Nanobody mutations against a halobacterial output domain-containing protein

Target, halobacterial output domain-containing protein from Halorubraceae: MTSQRNVGSTAAETTKLQSEGADVVSRVVEAVAEREGMEPTAVEPRLYEVIDPDALSALVEDPPESGLTVGFDYAGYRVVVVADEGLHVEATAEA

Starting nanobody, numbered sequentially along the chain: QLQLQESGPGLVKPSETLSLTCTVSGGSISSRGYAWGWIRQPPGKGLEWIGHILQGGLTAYNPSLENRVTISVDTSKNQFSLKLSSVTAADTAVYYCARWPISRGSSFNPDYRGQGTLVTVSS

The predicted pose of the binder on its target:
């Protein structure tokens, strides 16, 4: 399993981005669960109660040529997803 | 018929914040399945996607701009806005507000776009 941190990626990482975009919902929930120290299935609220998970997946699976950064609040965290040369998910506790 | 109209100052000083509003008529910004946002065209260059916002507050921004850009919605006025901070001459462009249908596998092509407004960044 490769790391989701892929700073300095090459052009060959484009296929990886398309594949990783299909799993972005799981990665968001997993990022929050890791910060909370719990199983992903225990995270509340459910992601679909906060955002449209199909819209999130669609955005990151077919990003514009410039790439995109997606942001939203979830479960007490600011979630940022970066889709450029790779897919990166960060959850930061809100003040 | 859906129409989008940009409004805001046409001249902004360097280091200040560029602020634009898009007023939507003939439709609701609360309609599901759409994103609302901004593109721009610097003089002599192609179109550049800035970002958009979806229902639920999900934002998507061009990474080259994301630390300076905010897009927000006022559903009571059927409007959305762009703020771009710390502008320089490179931010001089025609700015367009737009709507995107969001579906899997589609490119980022808007289905409606405003007429555009020139914003010049100059001392």
């Amino acid at each position: 399993m490769t790391s989701q941190r892929n700073v300095g990626s090459t052009a060959a990482e484009t296929t990886k981005l398309q594949s990783e975009g299909a799993d972005v919902v799981s990665r968001v929930v997993e990022a929050v669960a890791e910060r909370e120290g719990m199983e992903p299935t225990a995270v509340e609220p459910r992601l679909y109660e906060v955002i449209d998970p199909d819209a999130l997946s669609a955005l990151v699976e077919d990003p514009p040529e410039s790439g995109l950064t997606v942001g939203f609040d979830y479960a007490g965290y600011r979630v940022v997803v970066v889709a450029d040369e790779g897919l990166h998910v960060e959850a930061t506790a809100e003040a | 018929q859906l129409q989008l109209q940009e409004s805001g100052p046409g001249l902004v000083k360097p280091s200040e914040t560029l602020s634009l509003t898009c007023t939507v008529s003939g439709g609701s910004i609360s309609s599901r399945g759409y994103a609302w946002g901004w593109i721009r065209q610097p003089p002599g260059k192609g179109l550049e996607w800035i970002g958009h916002i979806l229902q639920g507050g999900l934002t998507a921004y061009n990474p080259s701009l994301e630390n300076r850009v905010t897009i927000s919605v006022d559903t009571s006025k059927n409007q959305f806005s762009l703020k771009l901070s710390s502008v320089t001459a490179a931010d001089t462009a025609v700015y367009y507000c737009a709507r995107w249908p969001i579906s899997r596998g589609s490119s980022f092509n808007p289905d409606y776009r405003g007429q555009g407004t020139l914003v010049t960044v100059s001392s």

All structures and binding changes are computed predictions, not measurements.

1. Predicted affinity after Tyr61Ser and Arg104Gly stands far below that of the baseline, here the starting design. Originally, CDR2 Tyr61 hydrogen-bonds backbone to backbone with target Thr69, while CDR3 Arg104 lies against target Ala58 and forms a salt bridge with Glu61. The variant has no reliable pose. Losing the charge pair may contribute, but the mutations' effects cannot be separated.

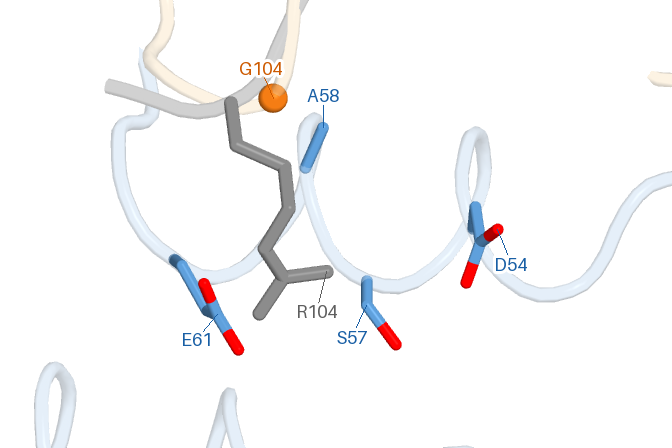
Arg104Gly near target Asp54, Ser57, Ala58 and Glu61, with the old side chain gray, the new residue orange and the target blue. Dashes in these pictures mark polar contacts in a single prediction; the description keeps to bonds found in a majority of the models.

2. With Gly57Asn, Ala60Asn and Phe108Met, binding is expected to decrease sharply relative to the baseline. CDR2 Gly57 and Ala60 skim a target strand, and CDR3 Phe108 covers target Leu59, Pro63, Pro64 and Leu68. No dependable placement emerges; perhaps the larger, polar asparagines crowd the strand.

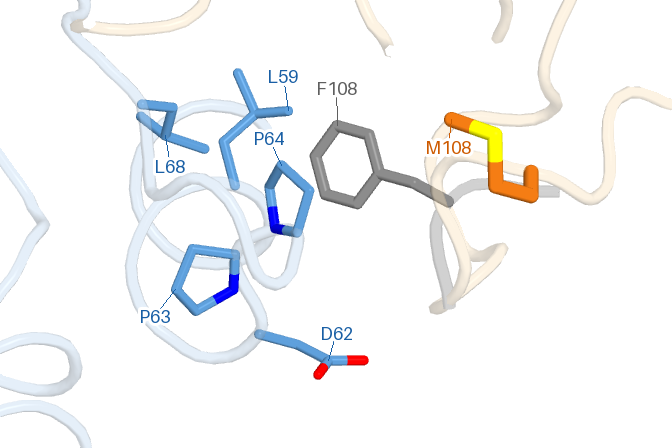
Phe108Met beside target Leu59, Pro63, Pro64 and Leu68.

3. Leu54Tyr, Thr59Ile and Arg104Ile vs. the baseline: much weaker predicted binding. In CDR2, Leu54 meets target Leu59, and Thr59 hydrogen-bonds to the target Gly71 backbone through both backbone and side chain. Isoleucine supplies neither threonine's hydroxyl nor arginine's charge, which may explain the uncertain pose.

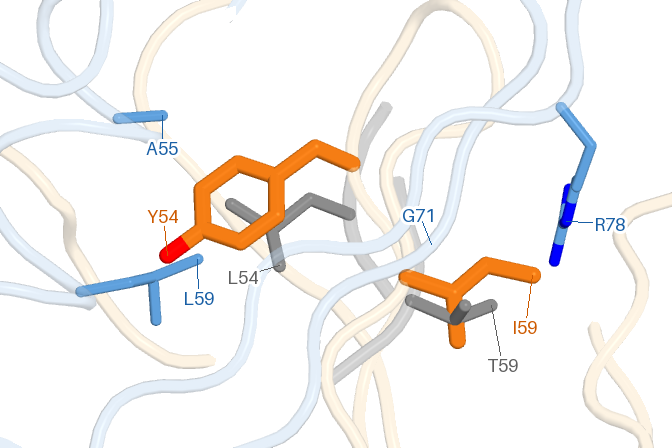
Thr59Ile and Leu54Tyr with target Ala55, Leu59, Gly71 and Arg78.

4. Modelled affinity after Leu54Ile, Leu58Val and Gly105Ser stands far below the baseline's. CDR2 Leu58 occupies a hydrophobic patch of target Ile51, Leu56 and Val70, while CDR3 Gly105 grazes target Asp62. The shorter valine may underfill that patch, though there is no trustworthy pose to check.

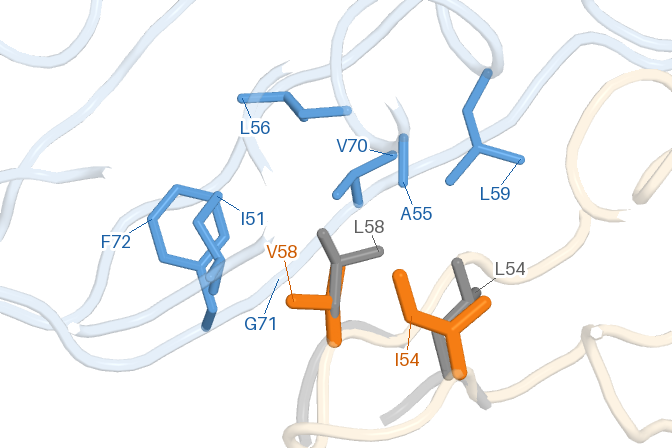
Leu58Val and Leu54Ile near target Ile51, Leu56, Leu59 and Val70.

5. With Leu58Met, Ser103Thr and Phe108Pro, binding is expected to increase relative to the baseline. Met58 keeps leucine's partners and adds target Ala55 and Phe72. In CDR3, position 103 still only brushes target Ala58, and Pro108 gives up phenylalanine's contacts. Methionine's long, flexible side chain plausibly fits better between the target's helix and strand, although its effect is not isolated. All three mutations enter the baseline.

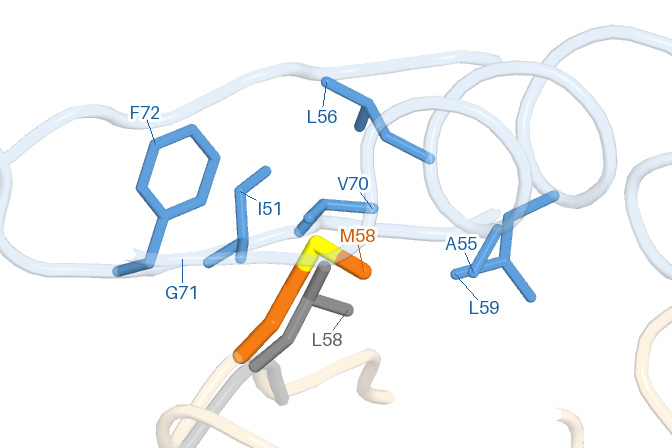
Leu58Met among target Ile51, Ala55, Leu56, Val70 and Phe72.

6. Ser31Thr, Ser107Pro and Asn109Ser vs. the baseline: predicted to be weaker. CDR3 Pro107 gains packing against target Asp62, while binder positions 31 (CDR1) and 109 (CDR3) make no lasting contact before or after. The contacts do not explain the decline.

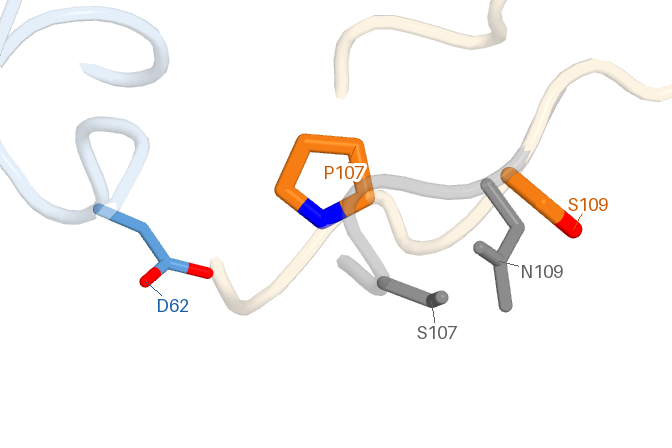
Ser107Pro and Asn109Ser with target Asp62.

7. Computed affinity after Met58Ile, Thr59Glu and Thr103Ser stands far below that of the baseline. The variant cannot be placed reliably. Isoleucine, branched close to the backbone, may lack methionine's reach into the hydrophobic patch, and glutamate removes the hydroxyl that bonds to target Gly71.

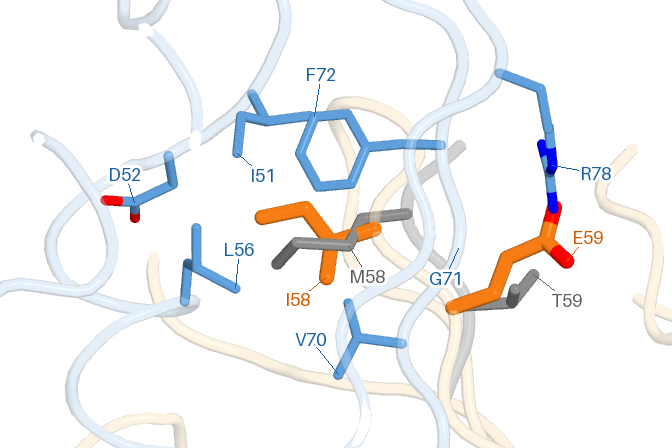
Met58Ile and Thr59Glu near target Ile51, Leu56, Gly71, Phe72 and Arg78.

8. Once Thr59Gln and Tyr61His are introduced, binding is expected to decrease relative to the baseline. Backbone pairing with target Gly71 and Thr69 survives, but threonine's side-chain hydrogen bond disappears, and binder framework Pro63 loses contact with target Ser66. This suggests that side chains matter even where backbones pair.

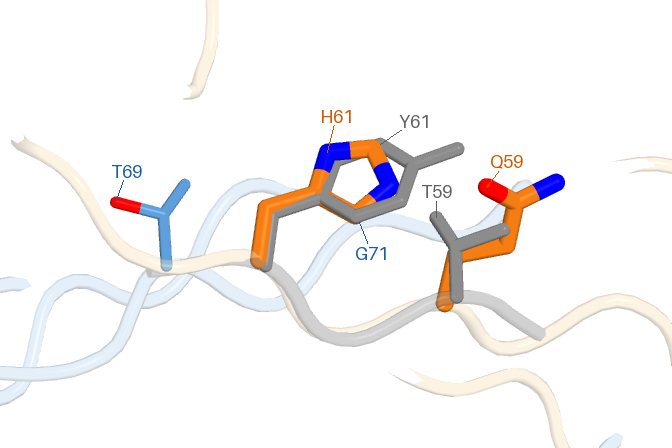
Thr59Gln and Tyr61His opposite target Thr69 and Gly71.

9. Arg104Asp and Gly105Asp vs. the baseline: far weaker modelled binding. Arg104 pairs with target Glu61, and Gly105 lies near target Asp62. The variant finds no convincing pose, plausibly because the new carboxylates are repelled by this acidic stretch.

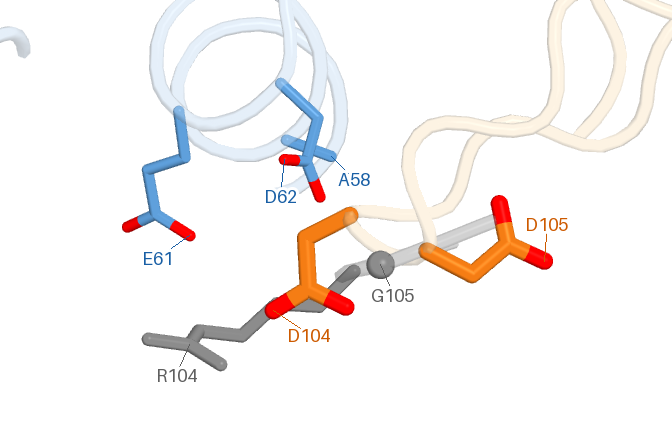
Arg104Asp and Gly105Asp near target Ala58, Glu61 and Asp62.

10. Predicted affinity after Arg32Ser, Met58Val and Tyr61Trp stands far below the baseline's. The salt bridge from CDR1 Arg32 to target Asp52 is lost. Val58 keeps target Ile51 and Phe72 but releases Ala55, Leu56 and Val70, and binder Pro63 leaves target Ser66. Trp61 adds packing along target Thr69 to Gly71, as does binder Ala60 against target Leu68, apparently too little to compensate.

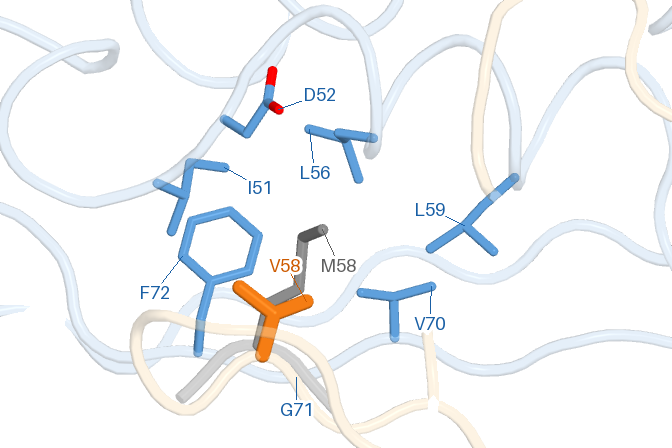
Met58Val among target Ile51, Leu56, Val70 and Phe72.

11. With Thr59Ile, Ile102Val and Arg104Leu, binding is expected to fall steeply from the baseline. CDR3 Ile102 rests on Ala55 and Leu59 of the target helix. Shortening it while removing the Thr59 hydroxyl and Arg104 charge leaves the pose unresolved, and any of these losses could contribute.

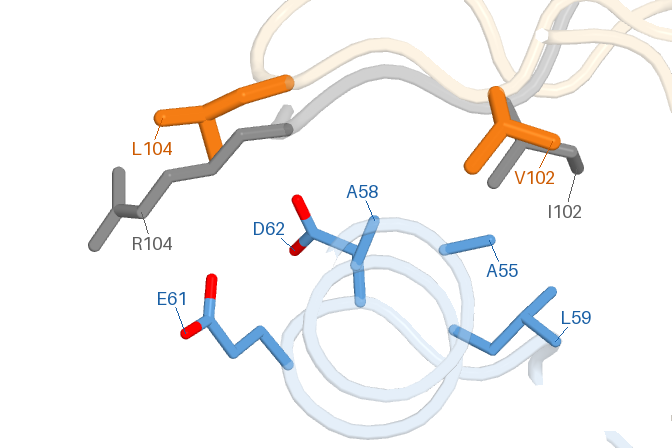
Arg104Leu and Ile102Val beside target Ala55, Ala58, Leu59 and Glu61.

12. Arg32Asn and Ile102Tyr vs. the baseline: predicted to be much weaker. Neutral Asn32 loses the salt bridge to target Asp52, Tyr102 retains target Ala55 but not Leu59, and the binder shifts. The missing charge, an oversized ring or both may be responsible.

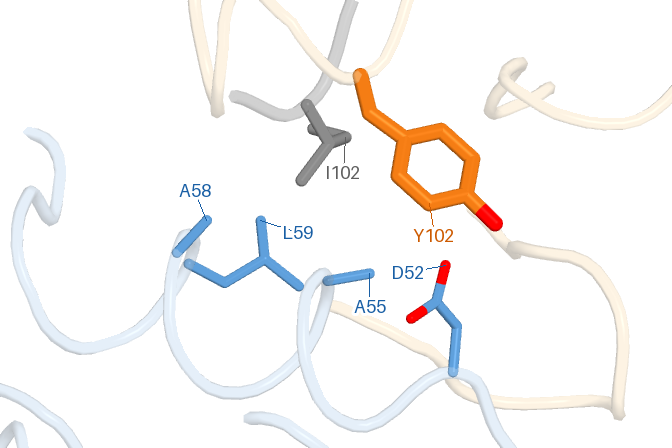
Ile102Tyr near target Asp52, Ala55, Ala58 and Leu59.

13. Modelled affinity after Thr59Tyr, Ile102Trp and Gly105Ala stands below that of the baseline. Tyr59 trades the side-chain hydrogen bond to target Gly71 for packing. Trp102 contacts target Asp54, Ala55 and Ala58 but leaves Leu59, which also loses binder Leu54 and is only grazed by binder Ala105. Poorer coverage of that leucine may be part of the cost.

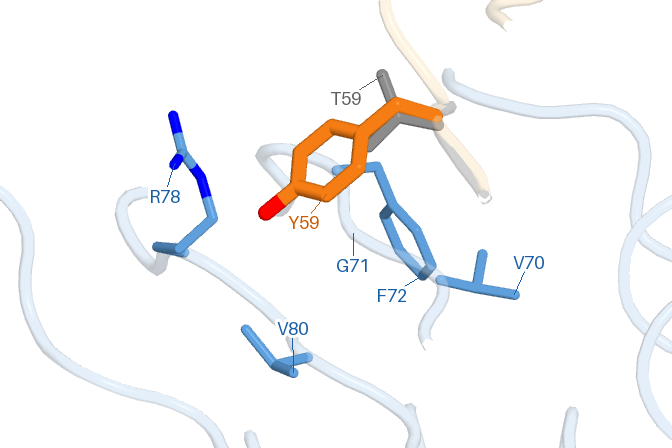
Thr59Tyr beside target Val70, Gly71, Phe72, Arg78 and Val80.

14. Once Ser31Thr, Ala35Gly and Ser107Pro are introduced, binding is expected to increase relative to the baseline. Pro107 lightly touches target Asp62 and neither CDR1 position engages the target, so contacts offer little explanation. Trial 6 differs only in carrying Asn109Ser instead of Ala35Gly, implying that Gly35 helps, Ser109 hurts, or both. All three mutations are carried forward.

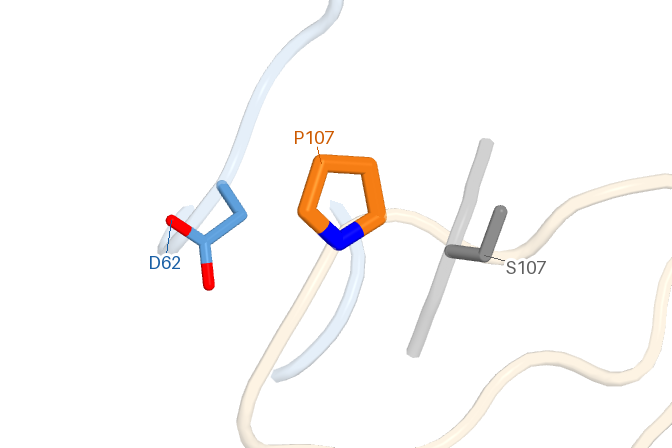
Ser107Pro near target Asp62.

15. Thr31Ser, Thr59Glu and Pro107Ser vs. the baseline: weaker computed binding. Glu59 keeps the backbone pairing and gains a salt bridge with target Arg78, but lacks threonine's side-chain bond to target Gly71. The restored serines make no persistent contact, and binder Pro63 loses target Ser66. The new charge pair seems insufficient to offset these changes.

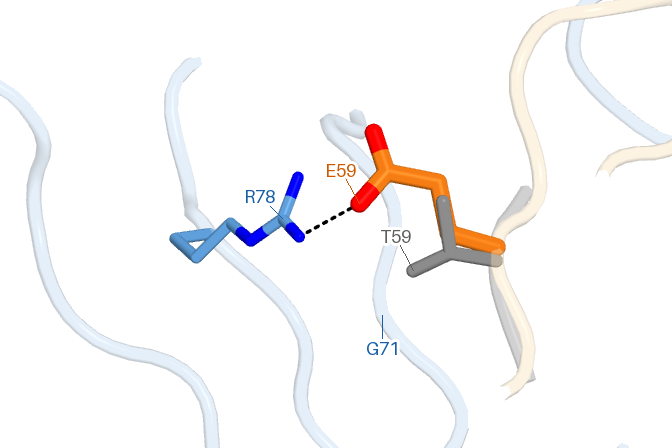
Thr59Glu with target Gly71 and Arg78.

16. Predicted affinity after Pro101Arg and Pro110Leu stands above that of the baseline. Neither CDR3 position holds a target contact before or after, yet Arg104 gains a salt bridge with target Asp54. Replacing the rigid prolines may let the loop settle differently, and the added positive charge may suit the acidic surface. Both mutations join the baseline.

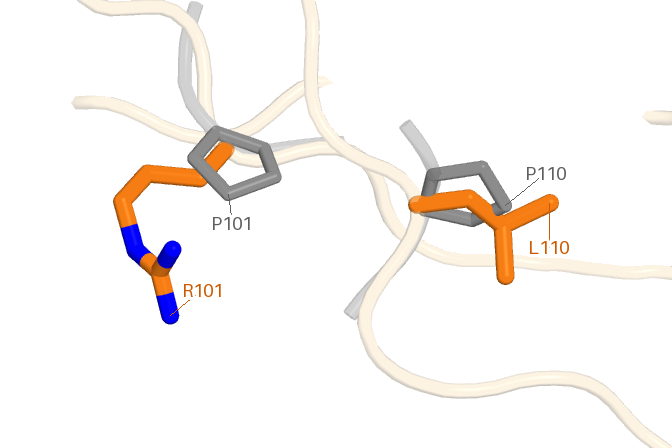
Pro101Arg and Pro110Leu, with no target residue close enough to draw.

17. With Gln55Ile and Pro107Asn, binding is expected to decrease relative to the baseline. CDR2 Gln55 brushes target Ile51 and Asp52, a contact isoleucine loses. Asn107 replaces proline's packing against target Asp62 with a backbone hydrogen bond, and binder Leu54 disengages from target Leu59. The lost packing may outweigh the new bond.

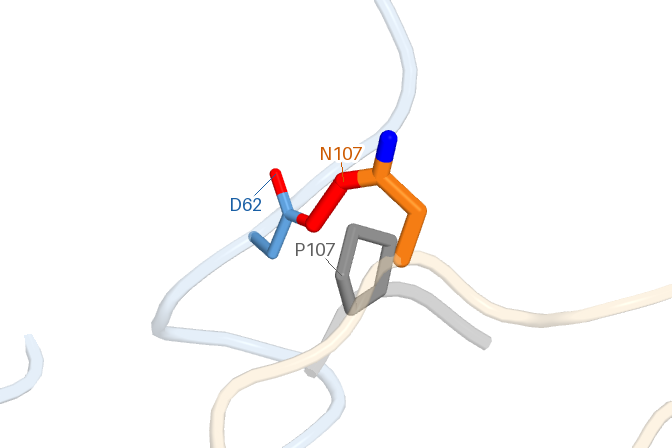
Pro107Asn beside target Asp62.

The best design is that of trial 16, with predicted binding far stronger than at the start and a confidently modelled interface. It carries Ser31Thr, Ala35Gly, Leu58Met, Pro101Arg, Ser103Thr, Ser107Pro, Phe108Pro and Pro110Leu.

Final sequence: QLQLQESGPGLVKPSETLSLTCTVSGGSISTRGYGWGWIRQPPGKGLEWIGHILQGGMTAYNPSLENRVTISVDTSKNQFSLKLSSVTAADTAVYYCARWRITRGSPPNLDYRGQGTLVTVSS

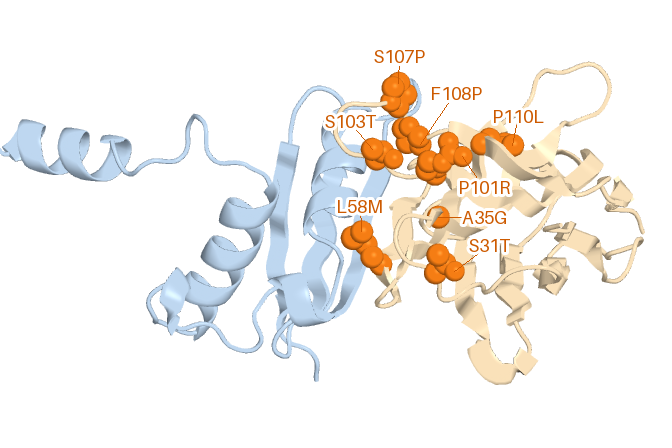
The final complex, with the target pale blue, the binder pale orange and side chains that differ from the start as orange spheres.

The predictions favor a binder whose CDR2 pairs with the target strand, Thr59 with target Gly71 and Tyr61 with target Thr69, with threonine's hydroxyl reinforcing the pairing. They favor a long, flexible hydrophobic side chain at binder position 58, where methionine reaches target Ile51, Ala55, Leu56, Val70 and Phe72. Medium-sized aliphatic residues, binder Leu54 and Ile102, cover target Leu59, while framework Trp49, Pro63 and Glu66 lie along target Pro64 to Thr69. Positive charge suits the acidic residues nearby: binder Arg32 pairs with target Asp52, and Arg104 with target Asp54 and Glu61.

Because every trial combines mutations, preferences at single positions remain inferences. On the binder, the predictions argue against valine or isoleucine at 58, replacing Thr59, large aromatics at 102, removing Arg32 or Arg104, and placing acidic side chains opposite target Glu61 and Asp62.